A nanobody against a HigB family toxin

How can one binder cover greasy side chains while also satisfying the charges and exposed backbone around them? That is the problem posed by this site on a HigB family toxin, from a type II toxin-antitoxin system of Spirochaetota. All structures here are predicted, and every outcome is computed from their interfaces rather than measured.

Target sequence: MLMNLMNEAKMLKETKRYSAVKKDLDVFRAKLKKCKATCFQEFKEDFPSADQVGNKTIAVCIDIRGNNYRLIIENFYALQRTYFVKFMNHKDYDRKYRS

Starting nanobody: QVQLVESGGGLVQAGGSLRLSCAASGYTLNNAAVGWFRQAPGKEREGVAAMSSLLDVSLYADSVKGRFTISRDKGKNTVYLQMDSLKPEDTATYYCAAALSKDSLSGYDQWGQGTQVTVSS

The predicted pose of the binder on its target:
Amino acid sequence: MLMNLMNEAKMLKETKRYSAVKKDLDVFRAKLKKCKATCFQEFKEDFPSADQVGNKTIAVCIDIRGNNYRLIIENFYALQRTYFVKFMNHKDYDRKYRS
Amino acid sequence: QVQLVESGGGLVQAGGSLRLSCAASGYTLNNAAVGWFRQAPGKEREGVAAMSSLLDVSLYADSVKGRFTISRDKGKNTVYLQMDSLKPEDTATYYCAAALSKDSLSGYDQWGQGTQVTVSS
Repeated sequence: MLMNLMNEAKMLKETKRYSAVKKDLDVFRAKLKKCKATCFQEFKEDFPSADQVGNKTIAVCIDIRGNNYRLIIENFYALQRTYFVKFMNHKDYDRKYRS
Repeated sequence: QVQLVESGGGLVQAGGSLRLSCAASGYTLNNAAVGWFRQAPGKEREGVAAMSSLLDVSLYADSVKGRFTISRDKGKNTVYLQMDSLKPEDTATYYCAAALSKDSLSGYDQWGQGTQVTVSS
């Protein structure tokens, strides 16, 4: 069973101001459609930059365009669902989640 | 220490309803990712419903969508699964789970002992 991005339209709407990363996000979408991960460890095999976000969540952060941007998603492995949460530059991410 | 205890299971006729409860102790479930899972004999454990920790959304397996509702009562530190229009194929042991540690590689690192739901035809 493959991971399914449930609110893709929200992601596209919120990221359209970042036209320079459109190809990078298309690569993410294509990789996610092939992803069969059932846990974070398996997910990280497909997405090596993945890290878990915050304390006591199933949220995952993925680097987009190197370390310039962070894509935040929630993976529900047992349901094979992925939800887009937020897209932000690394400074905003570090301020919100690393401090 | 953290414990999750399910309750509310039992025997019910097809078309009936049950409400499962998952009470947490030793930790608050506020803003934790929580979910319900089930396992029938001879089958793999499957996800049934989940609540987001970062979004105000609930997710459901296709087989239960429209019939089951996950909810949370922060004052009672309890998560619920309302199960309506029950079918014999819903018969399983139901487990609640929470993602309480950011170091967990599986996402859900706390699990209850389970409560049995049996739906007779």

Numbering is sequential along each chain, not an antibody scheme. At the start, the binder's CDR2 loop lies against the toxin's Glu74, Phe76, Tyr83 and Val85, while CDR3 reaches the toxin's Phe40, Gln41 and Asn55. Each variant is made from, and compared with, the current lead, initially this starting design.

What does Ala99Val/Ser101Gly do in CDR3? The modelled interaction gets stronger, and the variant becomes the current lead. Ala99 only grazed the toxin's Lys56, Thr57 and Ile58, whereas the bulkier valine rests against the first two. Position 101 still just brushes Lys56. The binder's Ala33 gains a backbone hydrogen bond with that lysine, and its Leu105 stops packing against the toxin's Gln41. Neither mutation can be credited separately.

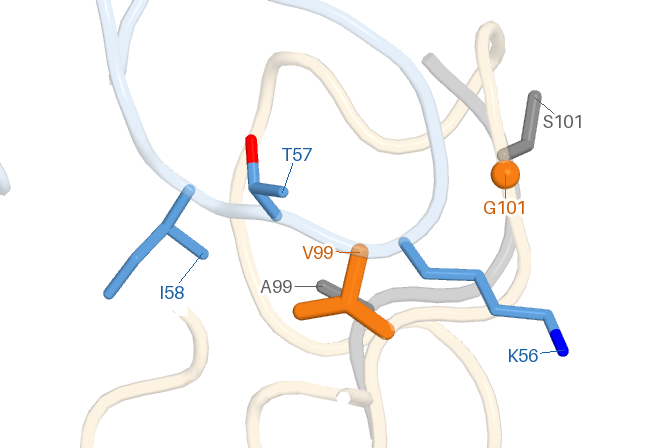
Ala99Val/Ser101Gly beside Lys56, Thr57 and Ile58, with old side chains gray, new ones orange and target residues blue. Dashes in these pictures mark polar contacts in a single prediction; the text goes by what most predictions agree on, which may be fewer bonds.

How does Ser53Lys fare in CDR2? It is predicted to impair binding. The serine lightly touched the toxin's Thr57 and Glu74, and with lysine no reliable pose emerges. Although Glu74 offers an opposite charge, a long cationic side chain may be crowded here or repelled by the toxin's Lys56.

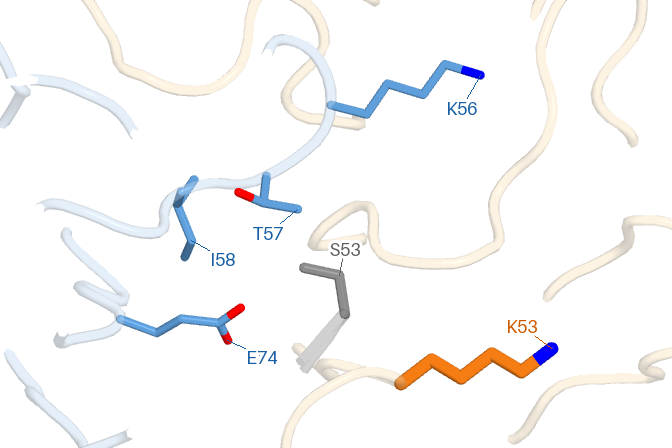
Ser53Lys with target Lys56, Thr57, Ile58 and Glu74.

What about Ser52Val/Ser104Lys, one mutation each in CDR2 and CDR3? The pair is predicted to be harmful. Ser52 hydrogen-bonded to the toxin's Glu74, and Ser104 skimmed the toxin's Gln52. Valine has no hydroxyl to offer a carboxylate, which is a plausible cost, but the variant cannot be placed confidently and the lysine could also be responsible.

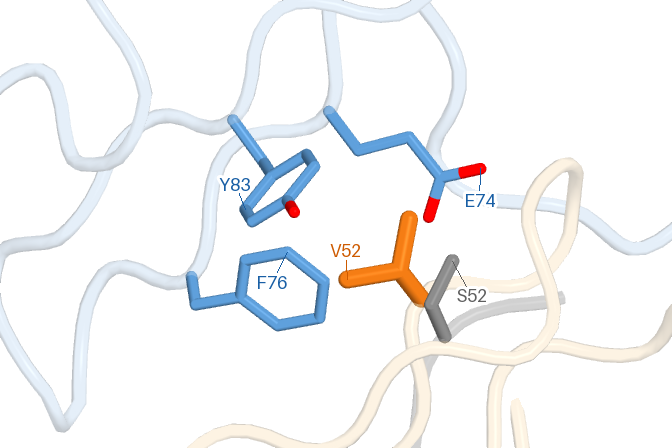
Ser52Val with target Glu74, Phe76 and Tyr83.

What happens with Ser106Phe in CDR3? Predicted binding improves, and this becomes the current lead. Serine hardly reached the toxin's Cys39. Phenylalanine packs against the toxin's Ala78 and forms a backbone-to-backbone hydrogen bond with its Thr38. The binder's Asp103 now engages the toxin's Phe40, which Leu105 releases, and the binder's Leu54 gains a backbone bond to the toxin's Glu74. The ring probably covers nonpolar surface and helps reseat the loop.

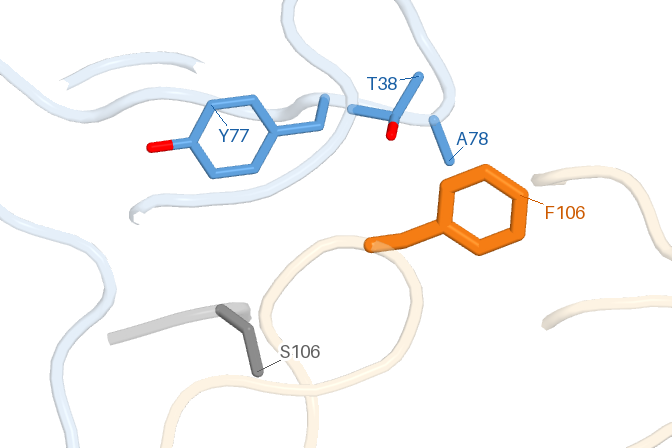
Ser106Phe near target Thr38, Tyr77 and Ala78, with the old binder laid onto the new pose.

Does Ser53Ala make a difference? It is predicted to be harmless, with no gain, so the current lead stands. Alanine keeps the backbone hydrogen bond to the toxin's Glu74 and leans on its Thr57, while the binder's Phe106 picks up the toxin's Tyr77. The hydroxyl appears dispensable.

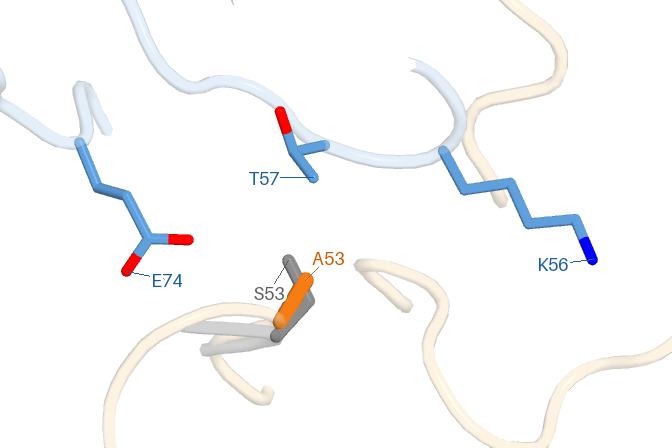
Ser53Ala with target Lys56, Thr57 and Glu74.

How does CDR2 respond to Leu55Asn/Val57Leu? The modelled interaction gets much weaker. Leu55 covered the toxin's Tyr83 and Val85, but asparagine retains only Tyr83. Position 57 touches that tyrosine before and after, and the binder's Leu54 loses the toxin's Thr57. A polar amide on a greasy patch is a likely cause, though the mutations are not separated.

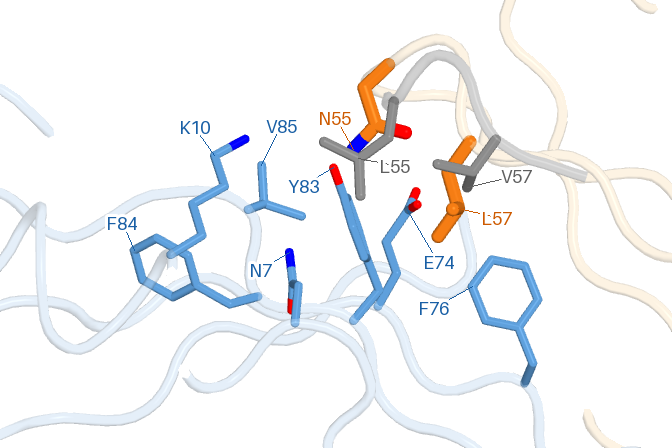
Leu55Asn/Val57Leu with target residues including Phe76, Tyr83 and Val85.

What comes of Ser52His/Leu59Tyr/Ser104Ile/Phe106Ile? Together they are predicted to be very harmful. In the current lead, Ser52 bonds to the toxin's Glu74, Leu59 sits against its Phe76, Arg81 and Tyr83, Ser104 grazes its Cys39, and Phe106 holds its Thr38 and Ala78. With both loops altered there is no trustworthy pose, and blame cannot be assigned.

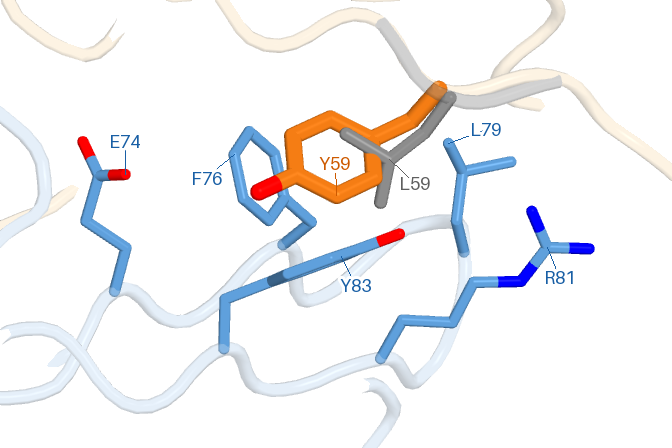
Leu59Tyr near target Phe76, Arg81 and Tyr83, with the variant laid onto the earlier design's pose.

And Ala32Glu/Ser53Arg/Val99Glu/Asp103Leu, spanning all three CDRs? Predicted binding is severely impaired, and the pose is uncertain. Ala32 and Val99 had offered nonpolar contact to the toxin's Lys56, and Ser53 a backbone bond to its Glu74. Asp103 had hydrogen-bonded to the backbone of the toxin's Phe40 and Gln41, which a leucine side chain cannot do. That loss or any of the three new charges could contribute.

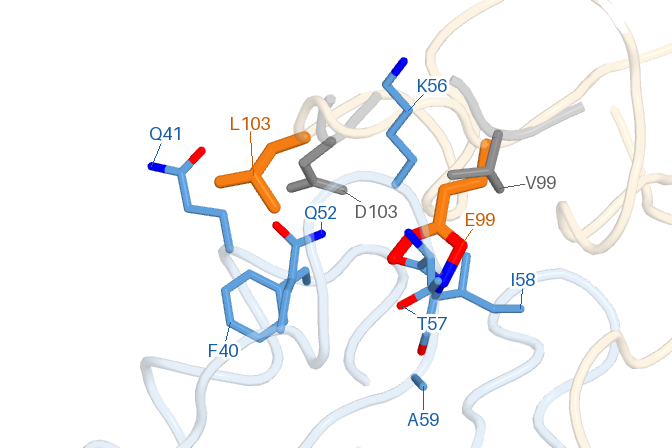
Asp103Leu and Val99Glu with target residues including Phe40, Gln41, Lys56 and Thr57.

What is the effect of Leu29Ile in CDR1? The modelled interaction is essentially unchanged, and the mutation is not kept. Neither isomer makes lasting contact with the toxin, so the different branching probably goes unfelt.

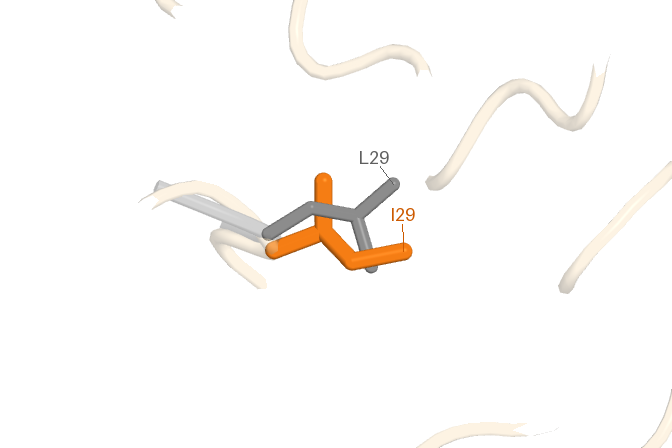
Leu29Ile, with no target residue close enough to be drawn.

What if Val99Ala restores the original CDR3 residue? The reversal is predicted to be helpful and gives a new current lead. Valine lay against the toxin's Lys56 and Thr57, while alanine settles on its Ile58. The binder's Tyr27, Ala32 and Ala33 give up contacts with that lysine. In exchange, its Leu54, Gly101 and Asp103 gain the toxin's Ala59, Gln52 and Thr57, respectively. A smaller side chain may let the loops seat better. This hints that Gly101 drove the earlier gain, although the background has since changed.

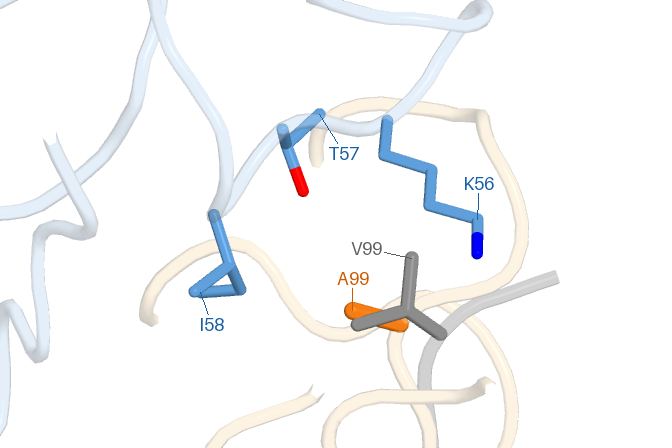
Val99Ala with target Lys56, Thr57 and Ile58.

How does Leu29Ile/Ala32His/Val57Ile/Ser104Gly compare? It strengthens the modelled interaction, and all four mutations are carried forward. Position 29 stays clear of the toxin, and His32 just reaches its Asn55 and Lys56, where alanine had no steady contact. Ile57 packs against the toxin's Tyr83 as valine did, and Gly104, like serine, grazes its Cys39. Elsewhere, the binder's Leu59 gains the toxin's Arg81 and Phe106 gains its Tyr77. These small shifts do not single out a cause.

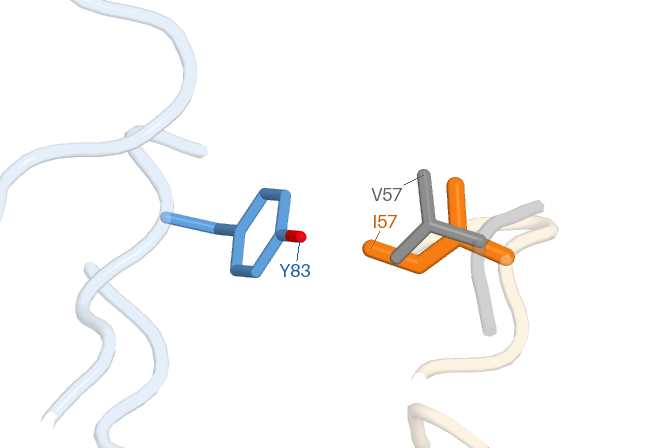
Val57Ile beside target Tyr83.

Where does His32Ala leave things? Predicted binding stays about level, and histidine remains. Alanine rests against the toxin's Lys56, replacing histidine's faint contacts with that residue and Asn55. Since Leu29Ile was also neutral alone, the preceding gain more likely involves Ile57, Gly104 or both.

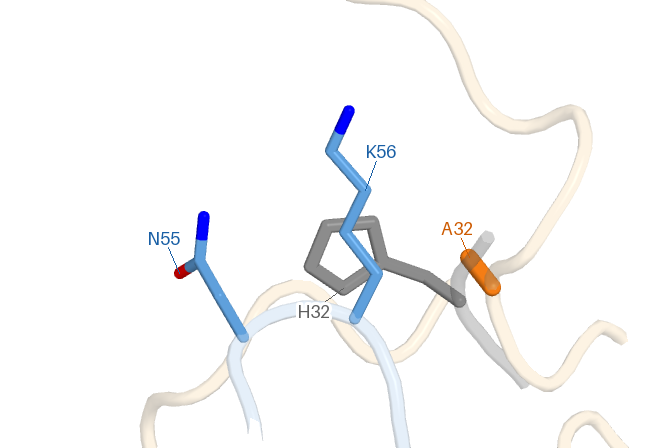
His32Ala with target Asn55 and Lys56.

What does Leu59Tyr do by itself in CDR2? It is predicted to impair binding greatly. Leucine nestles among the toxin's Phe76, Leu79, Arg81 and Tyr83, but tyrosine keeps only the two aromatics. The binder's Leu55 and Ile57 also lose the toxin's Tyr83, and its Tyr108 loses the toxin's Ile58. The larger, rigid ring seems to fit poorly and displace other contacts.

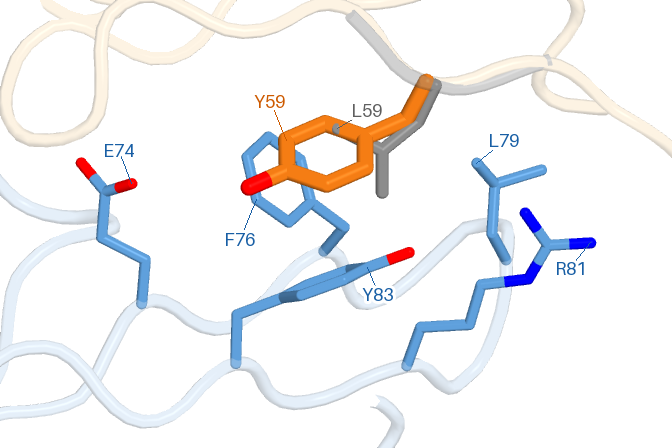
Leu59Tyr with target Glu74, Phe76, Leu79, Arg81 and Tyr83.

How is Tyr108Lys received in CDR3? The modelled interaction weakens sharply. Tyrosine packed against the toxin's Ile58, whereas lysine finds no steady partner. The binder's Lys102 gains the toxin's Phe40 and Gln52, but its Leu54 loses the toxin's Ala59 and a bond to Glu74, and its Asp103 loses the toxin's Cys39. The ring may both cover Ile58 and brace the wider pose.

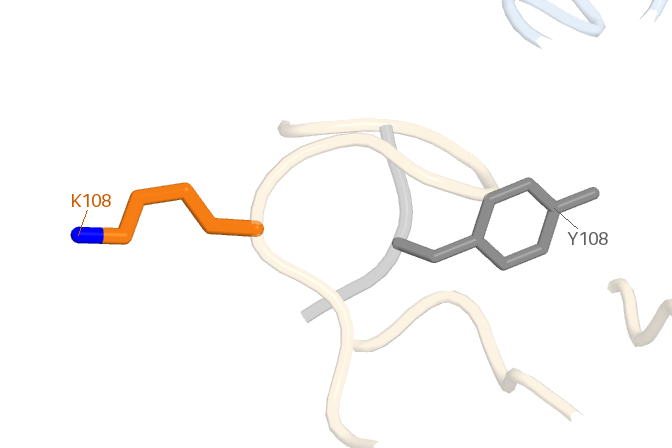
Tyr108Lys with the old binder laid onto the new pose and no target residue close enough to be drawn.

What does Ser53Ala do in this background? It is predicted to be harmless and is not adopted. Serine now bonds to the toxin's Glu74 through both hydroxyl and backbone. Alanine keeps only the backbone bond, so the hydroxyl apparently adds little.

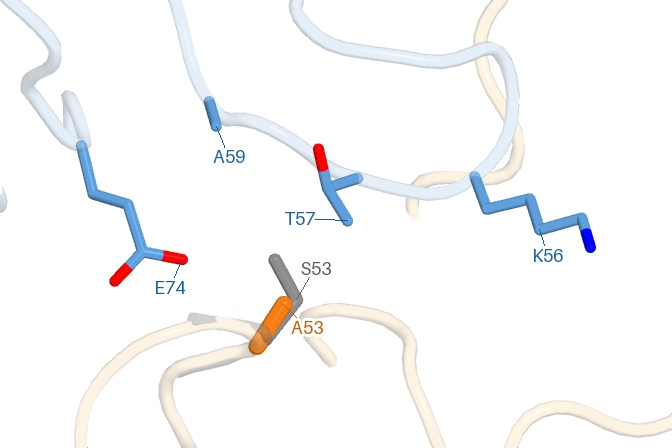
Ser53Ala with target Lys56, Thr57, Ala59 and Glu74.

And Ser53Asp? The modelled interaction holds steady, as does the current lead. Aspartate keeps the backbone bond to the toxin's Glu74 and trades the hydroxyl bond for packing and a salt bridge with its Lys56. The cost of shedding water, or the nearby negative glutamate, may cancel that attraction.

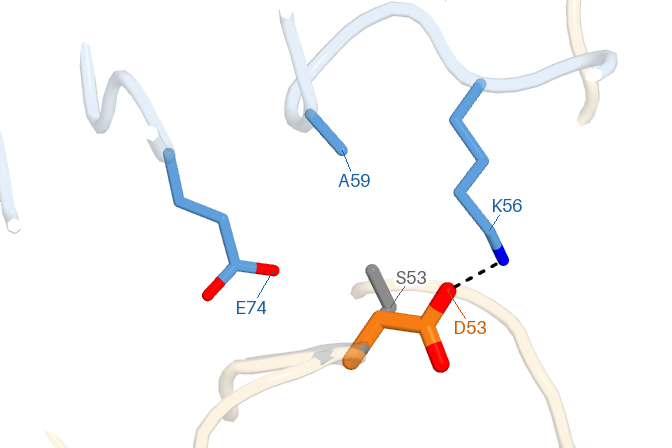
Ser53Asp with target Lys56, Ala59 and Glu74.

What follows from Phe106Tyr? Predicted binding is about the same, and phenylalanine stays. Tyrosine preserves the backbone bond to the toxin's Thr38 and the packing against its Tyr77 and Ala78, adding some contact with Thr38. The shared ring seems to be what counts.

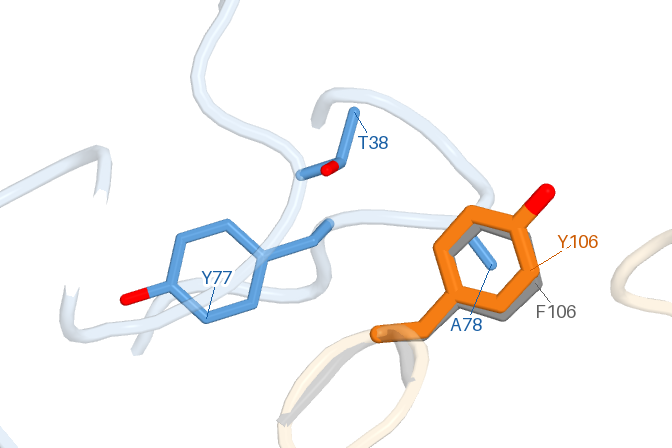
Phe106Tyr with target Thr38, Tyr77 and Ala78.

How about Phe106Asp? This mutation is predicted to be harmful. Aspartate still touches the toxin's Ala78 but loses its Tyr77 and the Thr38 bond, and the binder's Gly107 loses a backbone bond to the toxin's Thr57. A short, charged group probably cannot replace the ring's nonpolar surface.

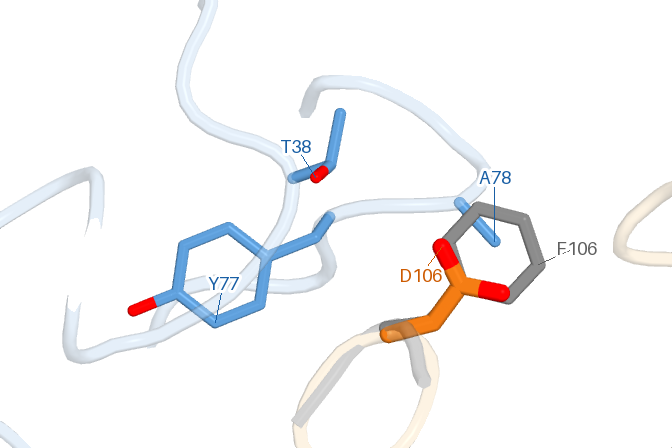
Phe106Asp with target Thr38, Tyr77 and Ala78.

What does Ser53Pro bring? It leaves the modelled interaction much as it was and is not kept. Proline, lacking both a hydroxyl and a backbone NH, only grazes the toxin's Glu74. The binder's Ser52 gains the toxin's Phe76, while its Leu54 and Leu59 lose the toxin's Ala59 and Arg81, respectively. Even the backbone bond at position 53 appears expendable.

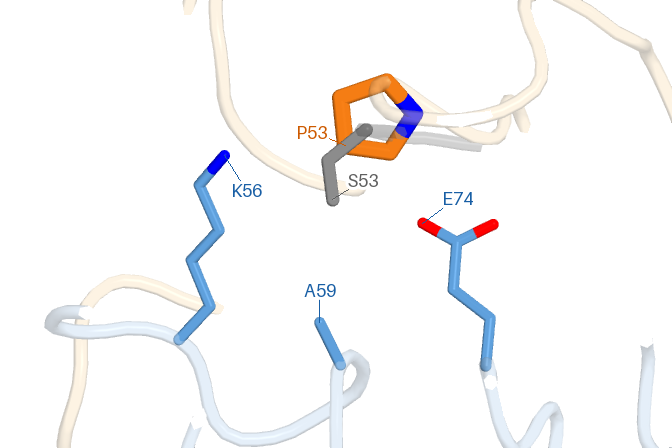
Ser53Pro with target Lys56, Ala59 and Glu74.

The best design overall carries Leu29Ile/Ala32His/Val57Ile/Ser101Gly/Ser104Gly/Ser106Phe. It has a confidently modelled interface and is predicted to bind far better than the start.

Final nanobody: QVQLVESGGGLVQAGGSLRLSCAASGYTINNHAVGWFRQAPGKEREGVAAMSSLLDISLYADSVKGRFTISRDKGKNTVYLQMDSLKPEDTATYYCAAALGKDGLFGYDQWGQGTQVTVSS

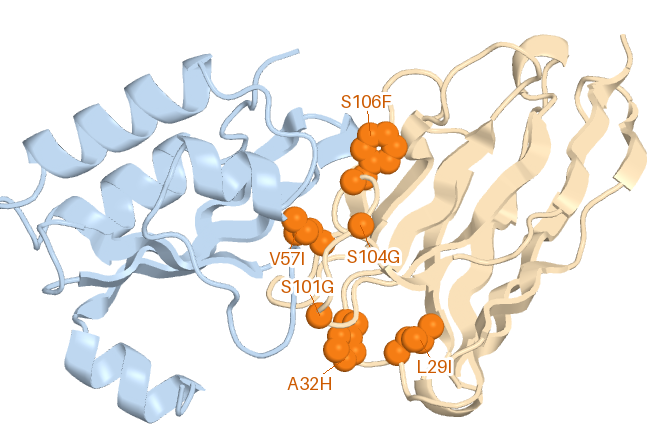
The whole final complex, with the target pale blue, the binder pale orange and side chains that differ from the start as orange spheres.

So what does this toxin want from a binder? The predictions favor aliphatic side chains in CDR2, with Leu54, Leu55, Ile57 and especially Leu59 covering the toxin's patch around Phe76, Tyr83 and Val85. In CDR3 they favor phenylalanine or tyrosine at 106 against the toxin's Tyr77 and Ala78, Tyr108 against its Ile58, and a small alanine at 99. Glycines at 101 and 104 accompany gains but are never tested alone.

The favored model also keeps polar partners, none isolated by a variant: the binder's Ser52 for the toxin's Glu74, Asp103 for the backbone of its Phe40 and Gln41, and framework Asp62 for its Arg81. Binder position 53 accepts serine, alanine, aspartate or proline. The predictions argue against lysine at 53 or 108, tyrosine at 59, aspartate at 106, and asparagine at 55 paired with leucine at 57.